The target was ribosomal protein S18-alanine N-acetyltransferase from Heimdallarchaeum, and the site was a largely hydrophobic helix face with its neighboring loops. The binder was a 117-residue nanobody, numbered sequentially here rather than by an antibody scheme. Every structure, and every verdict on whether a mutation helped binding, was computed rather than measured.

Target sequence: MIRIREMQTEDIVDVYDLERITFAFPFPELYISLIFFQNPDLCFALEIDVNLSNNNNSYSKIIGFILGGRSSFKSEAHILSIAIHRNFRKKGYGKMILRYFITRVKELGFNSIKLEVRVTNNYAINLYEKMGFKRIRTIRKYYEDRENAYLYRLIL

Starting nanobody: QVQLQESGGGLVQAGGSLRLSCAASGSTFNINVAGWYRQAPGKQRELVAVISYWLPYVADSVKGRFTISRDNAKNTVYLQMDSLRPEDTAVYYCNAVGESYMSYEYWGQGTQVTVSS

Predicted structure:
């Protein structure tokens, strides 16, 4: 069973573990904690039920997340980090959690969503454009390794 | 080299108070975000409180009892723990991130808090 839900305090460690194995320059756990406490209504987890062999026990595993914040512009949400575990990629889960986020921020009354993406991340760029995000500008040397980012915005 | 030194732990009776301190050292390190985690035996560590320059947050389990604060001149973060309960017994860890967005986080070695009934 796959489900998307609001992040809880107990998820912070698992979200950080996924952040750390996903990104070359991951957010520190404490920064994830701050994002979550400031924006609990903009942070979501993607869970999958895992059945343990040899009995009826099962547990939920976090295989994706989105960490959202508020932009300096009023009524603009900011996707700060989004990840799907590498073993679960190319199954539509990235689109699923992003659509969930868009629906939720629209319900909360936001007027737009922004995000940054590495200029070399063609898969994510194609996903964002297919979902209606528009390229606004290039931010030079945005990442720690000095790669440029594209700034994208979705008007809601 | 950046080091975080916790102090102020110890044994206290239920209903009592403790004040934990976390001092950051290093000539170029200024705290941007700091917080406290705790870990009881056999449990996963959990976030207790986090503070940016001006905005504190505490976990629901300690809301109204614990307060996080900072003294930027001393590069020190505090956790005031009031109305302590036996379930607050844990090793408390200070954690901090520097002012640079690209700074790595740093952890203290932990200080034991034991709350007797």
């Amino acid at each position: 069973m796959i489900r998307i839900r609001e992040m809880q305090t107990e998820d912070i460690v698992d979200v950080y573990d996924l952040e750390r194995i996903t990104f070359a320059f991951p957010f520190p756990e404490l920064y994830i904690s701050l994002i979550f406490f400031q924006n609990p209504d903009l942070c979501f987890a993607l869970e999958i039920d895992v059945n343990l062999s040899n009995n009826n026990n099962s547990y939920s595993k976090i295989i994706g997340f989105i960490l959202g914040g508020r932009s300096s512009f009023k009524s603009e949400a900011h996707i700060l980090s989004i990840a799907i575990h590498r073993n679960f990629r190319k199954k539509g889960y990235g689109k699923m959690i992003l659509r969930y986020f868009i629906t939720r921020v629209k319900e909360l009354g936001f007027n737009s969503i922004k995000l940054e993406v590495r200029v070399t991340n063609n898969y994510a760029i194609n996903l964002y454009e297919k979902m209606g995000f528009k390229r606004i500008r290039t931010i030079r040397k945005y990442y720690e390794d000095r790669e440029n980012a594209y700034l994208y915005r979705l008007i809601l | 080299q950046v080091q975080l030194q916790e102090s102020g732990g110890g044994l206290v009776q239920a209903g009592g108070s403790l004040r934990l301190s976390c001092a950051a050292s290093g000539s170029t390190f200024n705290i941007n975000v700091a917080g406290w985690y705790r870990q009881a035996p056999g449990k996963q560590r959990e976030l207790v409180a986090v503070i940016s320059y001006w905005l504190p947050y505490v976990a629901d389990s300690v809301k109204g009892r614990f307060t996080i604060s900072r003294d930027n001149a001393k590069n020190t973060v505090y956790l005031q723990m009031d109305s302590l309960r036996p379930e607050d017994t844990a090793v408390y860890y200070c954690n901090a991130v520097g002012e640079s967005y690209m700074s790595y986080e740093y952890w203290g070695q932990g200080t034991q808090v034991t709350v007797s009934s």

In the starting model, nanobody residues V33, Y37, V50, N95 and V97 surrounded target L30, while L47, V50, S52 and Y57 covered the patch formed by target L34 and F37. Nanobody R45 made a salt bridge with target E29, and the CDR3 loop reached target F27, P28 and E144. This design served as the first running best, and all mutations were made in the nanobody.

With V33Y, predicted binding came out weaker than for the running best. The CDR1 valine had rested against target L30 and L34, whereas the tyrosine design could not be placed reliably. A large aromatic ring may have been too much for the space beside those leucines.

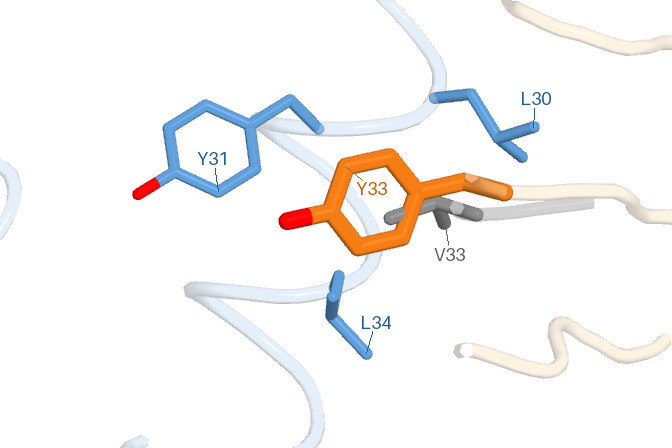
V33Y beside target L30, Y31 and L34, with the old side chain gray, the new one orange and target residues blue. Throughout, dashed lines are the polar contacts of just the one model drawn; the description keeps to bonds found in a majority of the models.

Once E99R/E105G was in the sequence, computed affinity was lower. In CDR3, E99 had made no lasting contact, but E105 had touched target P28 and hydrogen-bonded to the backbone of target E29. The new binding geometry was uncertain. Losing the glutamate at 105 was a plausible cost, though the charge reversal at 99 could also have mattered.

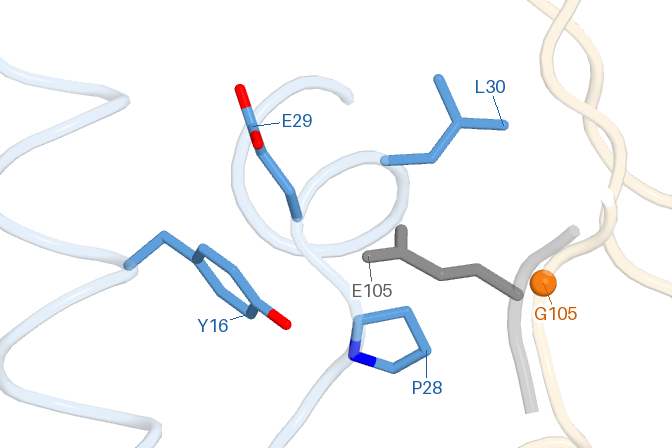
E105G near target P28, E29 and L30.

The Y57L/M102E design's affinity was estimated to be lower than that of the running best. Y57 in CDR2 had spanned target L34, F37 and Q38, and M102 in CDR3 had met target E144. No dependable arrangement emerged, but leucine offered less surface than tyrosine, and the new glutamate might have been repelled by E144.

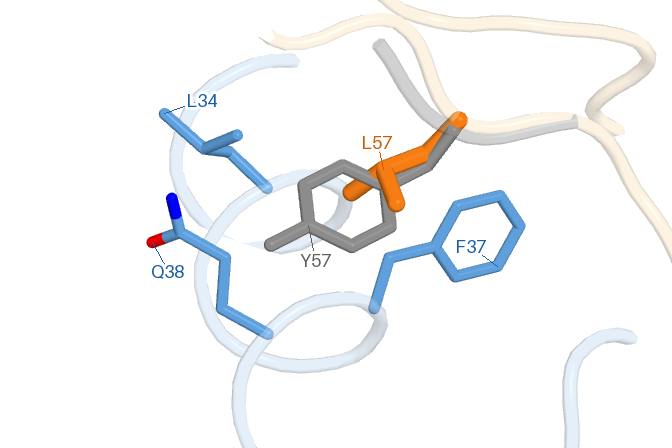
Y57L beside target L34, F37 and Q38.

Placed in the running best, V33F/Y57M seemed unfavorable to modelled binding. Both original side chains had touched target L34, so the pair disturbed one patch twice, adding a ring at 33 and removing one at 57. The resulting complex was too uncertain to show which mattered more.

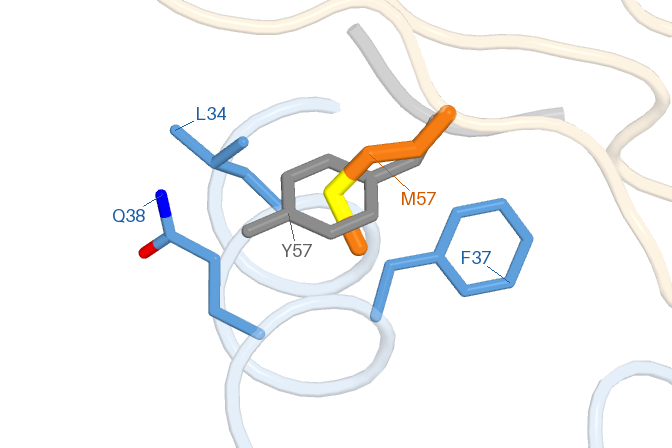
Y57M with target L34, F37 and Q38.

With V50Y, predicted binding came out far weaker. This CDR2 valine had sat among target L30, L34 and F37, in the middle of the hydrophobic face. The design found no convincing fit, suggesting that tyrosine's bulk or its hydroxyl was hard to bury there.

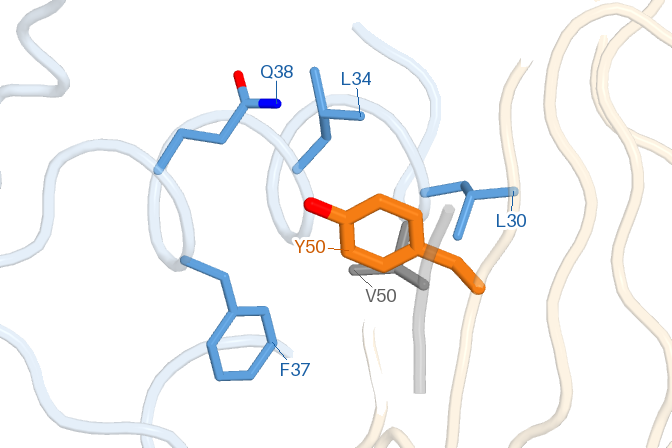
V50Y among target L30, L34, F37 and Q38.

Once G35H/M102H was introduced, expected affinity was much lower. G35 in CDR1 had only grazed target L30, while M102 had lain against target E144. Neither histidine could be located with confidence. Because glycine has no side chain, replacing it may have filled room that the helix needed.

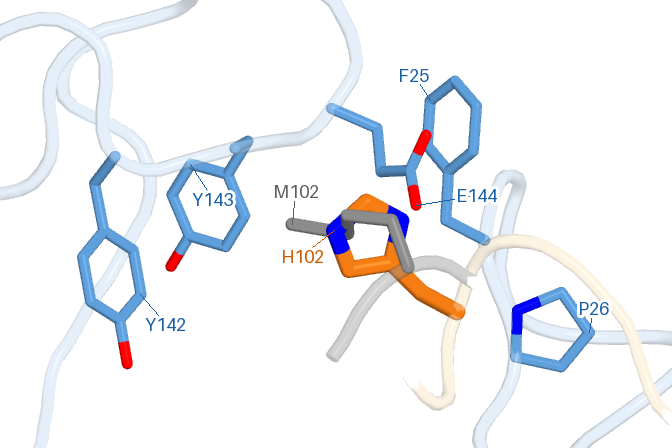
M102H, laid onto the earlier design's pose, near target F25, P26 and E144.

The M102N design's affinity was estimated to be close to that of the running best. Asparagine touched target E144 as methionine had, and target Y31 gained a hydrogen bond from nanobody N32 and a contact with V97. Those additions brought no clear benefit, and the mutation was not kept, but position 102 apparently did not require a hydrophobic side chain.

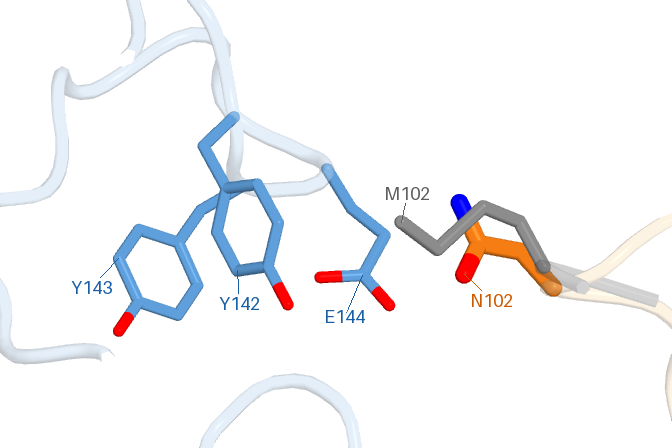
M102N beside target Y142, Y143 and E144.

G35R/Y57P appeared strongly unfavorable to computed binding. It put a long, charged side chain where glycine had skimmed target L30, and removed the ring that had covered target L34, F37 and Q38. With no trustworthy model of the complex, crowding by arginine and backbone strain from proline both remained possible causes.

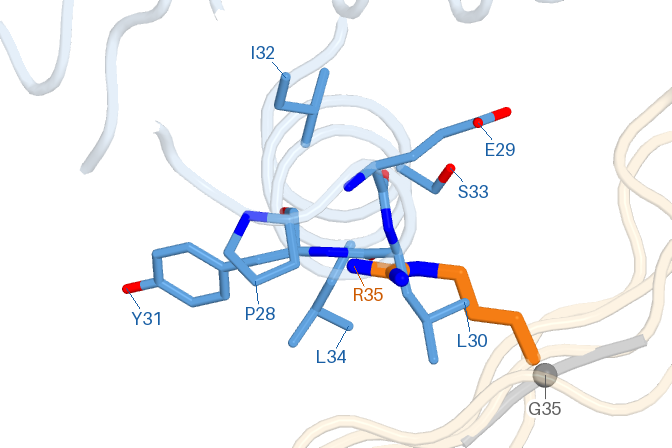
G35R, overlaid on the earlier design's pose, near target E29, L30 and S33.

With V33M, modelled binding came out weaker than for the running best. Valine's contacts with target L30 and L34 gave way to an unresolved interface. Methionine is hydrophobic too, so shape probably mattered: like the aromatics tried here, it reaches farther than valine and lacks a branch next to the backbone.

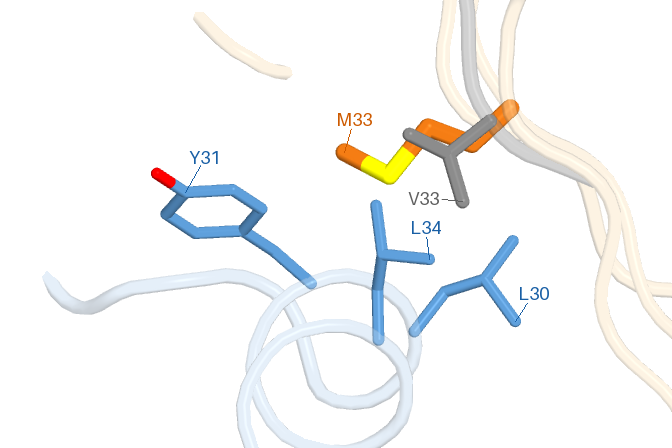
V33M beside target L30, Y31 and L34.

Once G35A/V97P was in place, predicted affinity fell sharply. V97 in CDR3 had leaned on target P28 and L30, with G35 just reaching the same leucine. The mutant's position on the target was unclear. Proline may have distorted the base of CDR3, or even alanine may have been too large at 35.

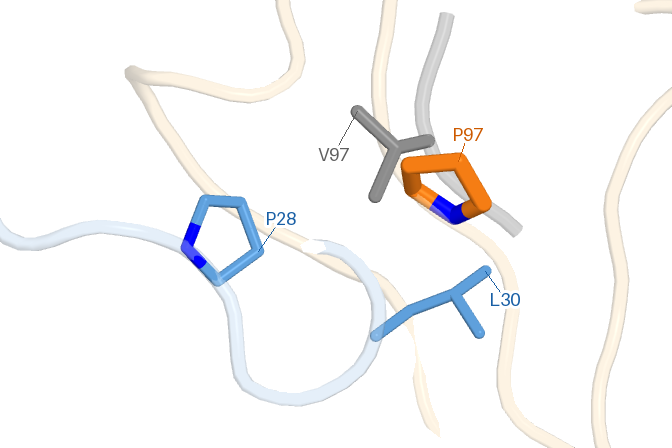
V97P next to target P28 and L30.

The S100D design's affinity was estimated to be higher, and it replaced the starting design as the running best. Neither serine nor aspartate at this CDR3 position held a steady contact with the target, but the neighbors changed. Nanobody Y101 now met target E144, the backbone of M102 hydrogen-bonded to that glutamate, and nanobody S103 reached target F25. Aspartate probably acted indirectly, by favoring a different loop shape.

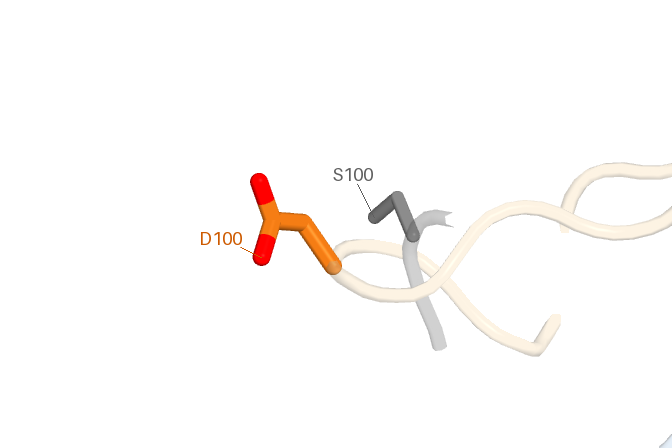
S100D, with no target residue close enough to be drawn.

Placed in this new running best, V50Y seemed highly unfavorable to predicted binding. Valine had still been nestled among target L30, L34 and F37, and tyrosine again left no well-defined complex. The same result in both backgrounds pointed to a local problem of fit.

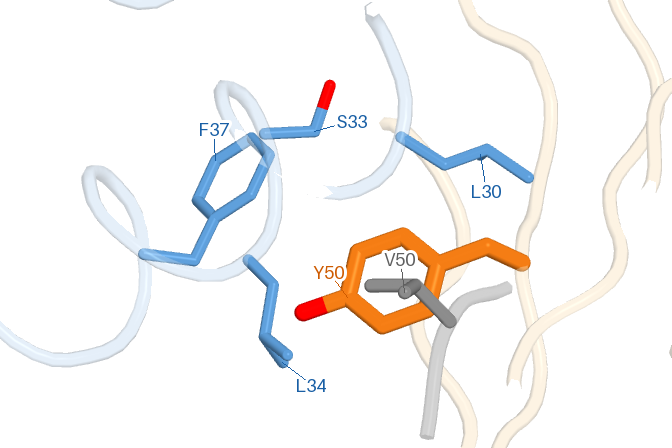
V50Y among target L30, S33, L34 and F37.

With V33I/Y101N, computed binding came out weaker. Isoleucine kept the contacts that valine now made with target L30, Y31 and L34, but asparagine scarcely reached target E144. The M102 backbone hydrogen bond and the S103 contact with target F25 disappeared, while nanobody Y37 shifted from target L30 to E29. These losses cast suspicion on Y101N, although it was not tested alone.

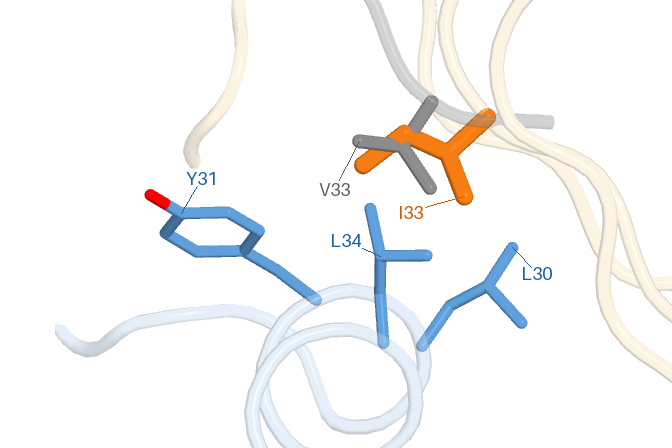
V33I beside target L30, Y31 and L34.

Once Y57W/V97L was in the sequence, expected affinity was lower. Tryptophan kept target F37 and reached T9, but gave up L34 and Q38. Leucine added target L30 and Y31 to valine's contact with P28, yet nanobody Y101 lost its contact with target E144, and M102 its hydrogen bond. Extra packing in one place apparently did not offset the losses elsewhere.

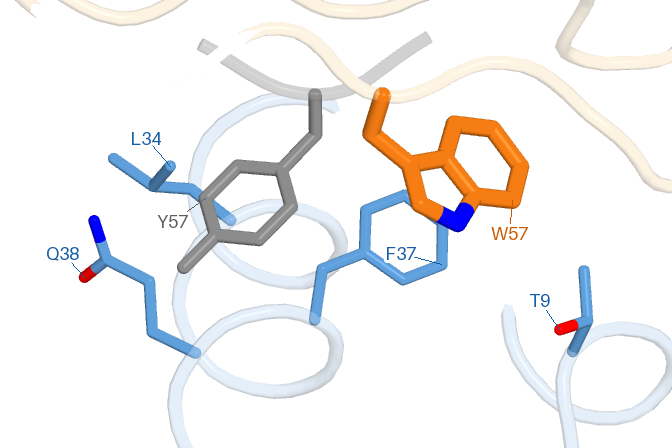
Y57W with target T9, L34, F37 and Q38.

The V50I/S103T design's affinity was estimated to exceed that of the running best, and both mutations were carried forward. Isoleucine retained target L30, L34 and F37 and added S33. In CDR3, threonine kept serine's contacts with target F25 and P26 and a hydrogen bond to E144, and also pressed against F27 and E144, though the backbone hydrogen bonds from 102 and 103 were lost. Each mutation added a single carbon while preserving the residue's character, so either or both may have tightened the fit.

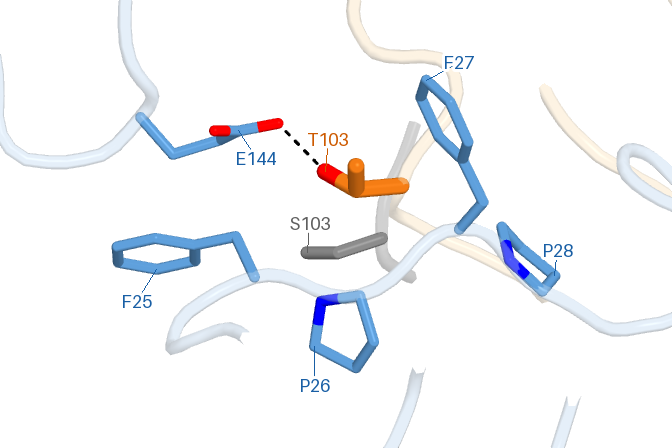
S103T among target F25, P26, F27, P28 and E144.

Added to the running best, V33I/V97I seemed favorable to modelled binding, and the pair was kept. I33 touched target Y31 as well as L30 and L34, while I97 extended from target P28 to L30 and Y31. Both side chains stayed branched next to the backbone and plausibly filled small gaps around the helix, although their separate contributions were unknown.

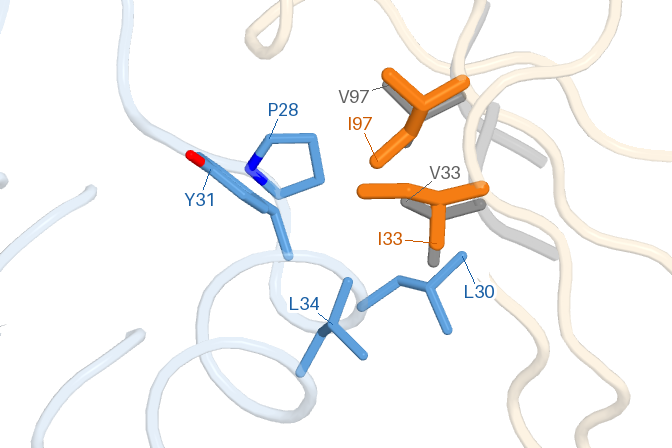
V33I/V97I around target P28, L30, Y31 and L34.

That design, carrying V33I/V50I/V97I/S100D/S103T, was the best overall. It was predicted to bind far better than the starting nanobody, and its interface was modelled with confidence.

Final nanobody: QVQLQESGGGLVQAGGSLRLSCAASGSTFNINIAGWYRQAPGKQRELVAIISYWLPYVADSVKGRFTISRDNAKNTVYLQMDSLRPEDTAVYYCNAIGEDYMTYEYWGQGTQVTVSS

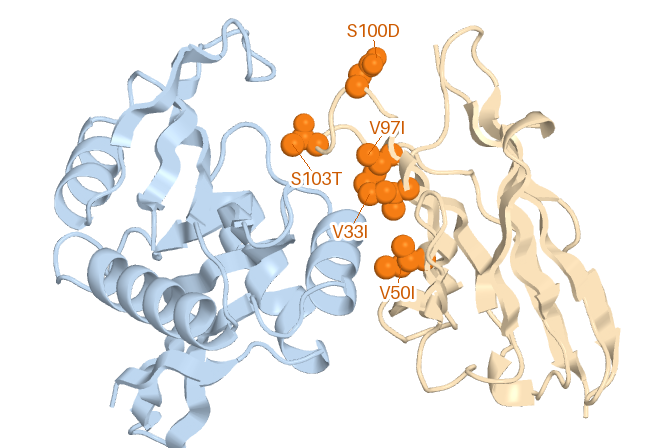
The whole final complex, with the target pale blue, the nanobody pale orange and the side chains that differ from the start as orange spheres.

The predictions favored a close hydrophobic fit around target L30, Y31, L34 and F37. Nanobody positions 33, 50 and 97 carried that fit and did best with isoleucine, supported by Y37, L47, S52, N95 and Y57. At the adjoining loops, the favored combination was aspartate at 100, tyrosine at 101 and threonine at 103, the last able both to pack against target F25, P26 and F27 and to hydrogen-bond to E144.

The predictions disfavored tyrosine at 50 and aromatics or methionine at 33. Every design that replaced G35, Y57, Y101 or E105, or introduced a proline, also fared worse, although each carried a second mutation. On this evidence, the target was best approached with small enlargements of side chains that already fitted, while avoiding bulk against the helix and preserving CDR3's contact with target E144.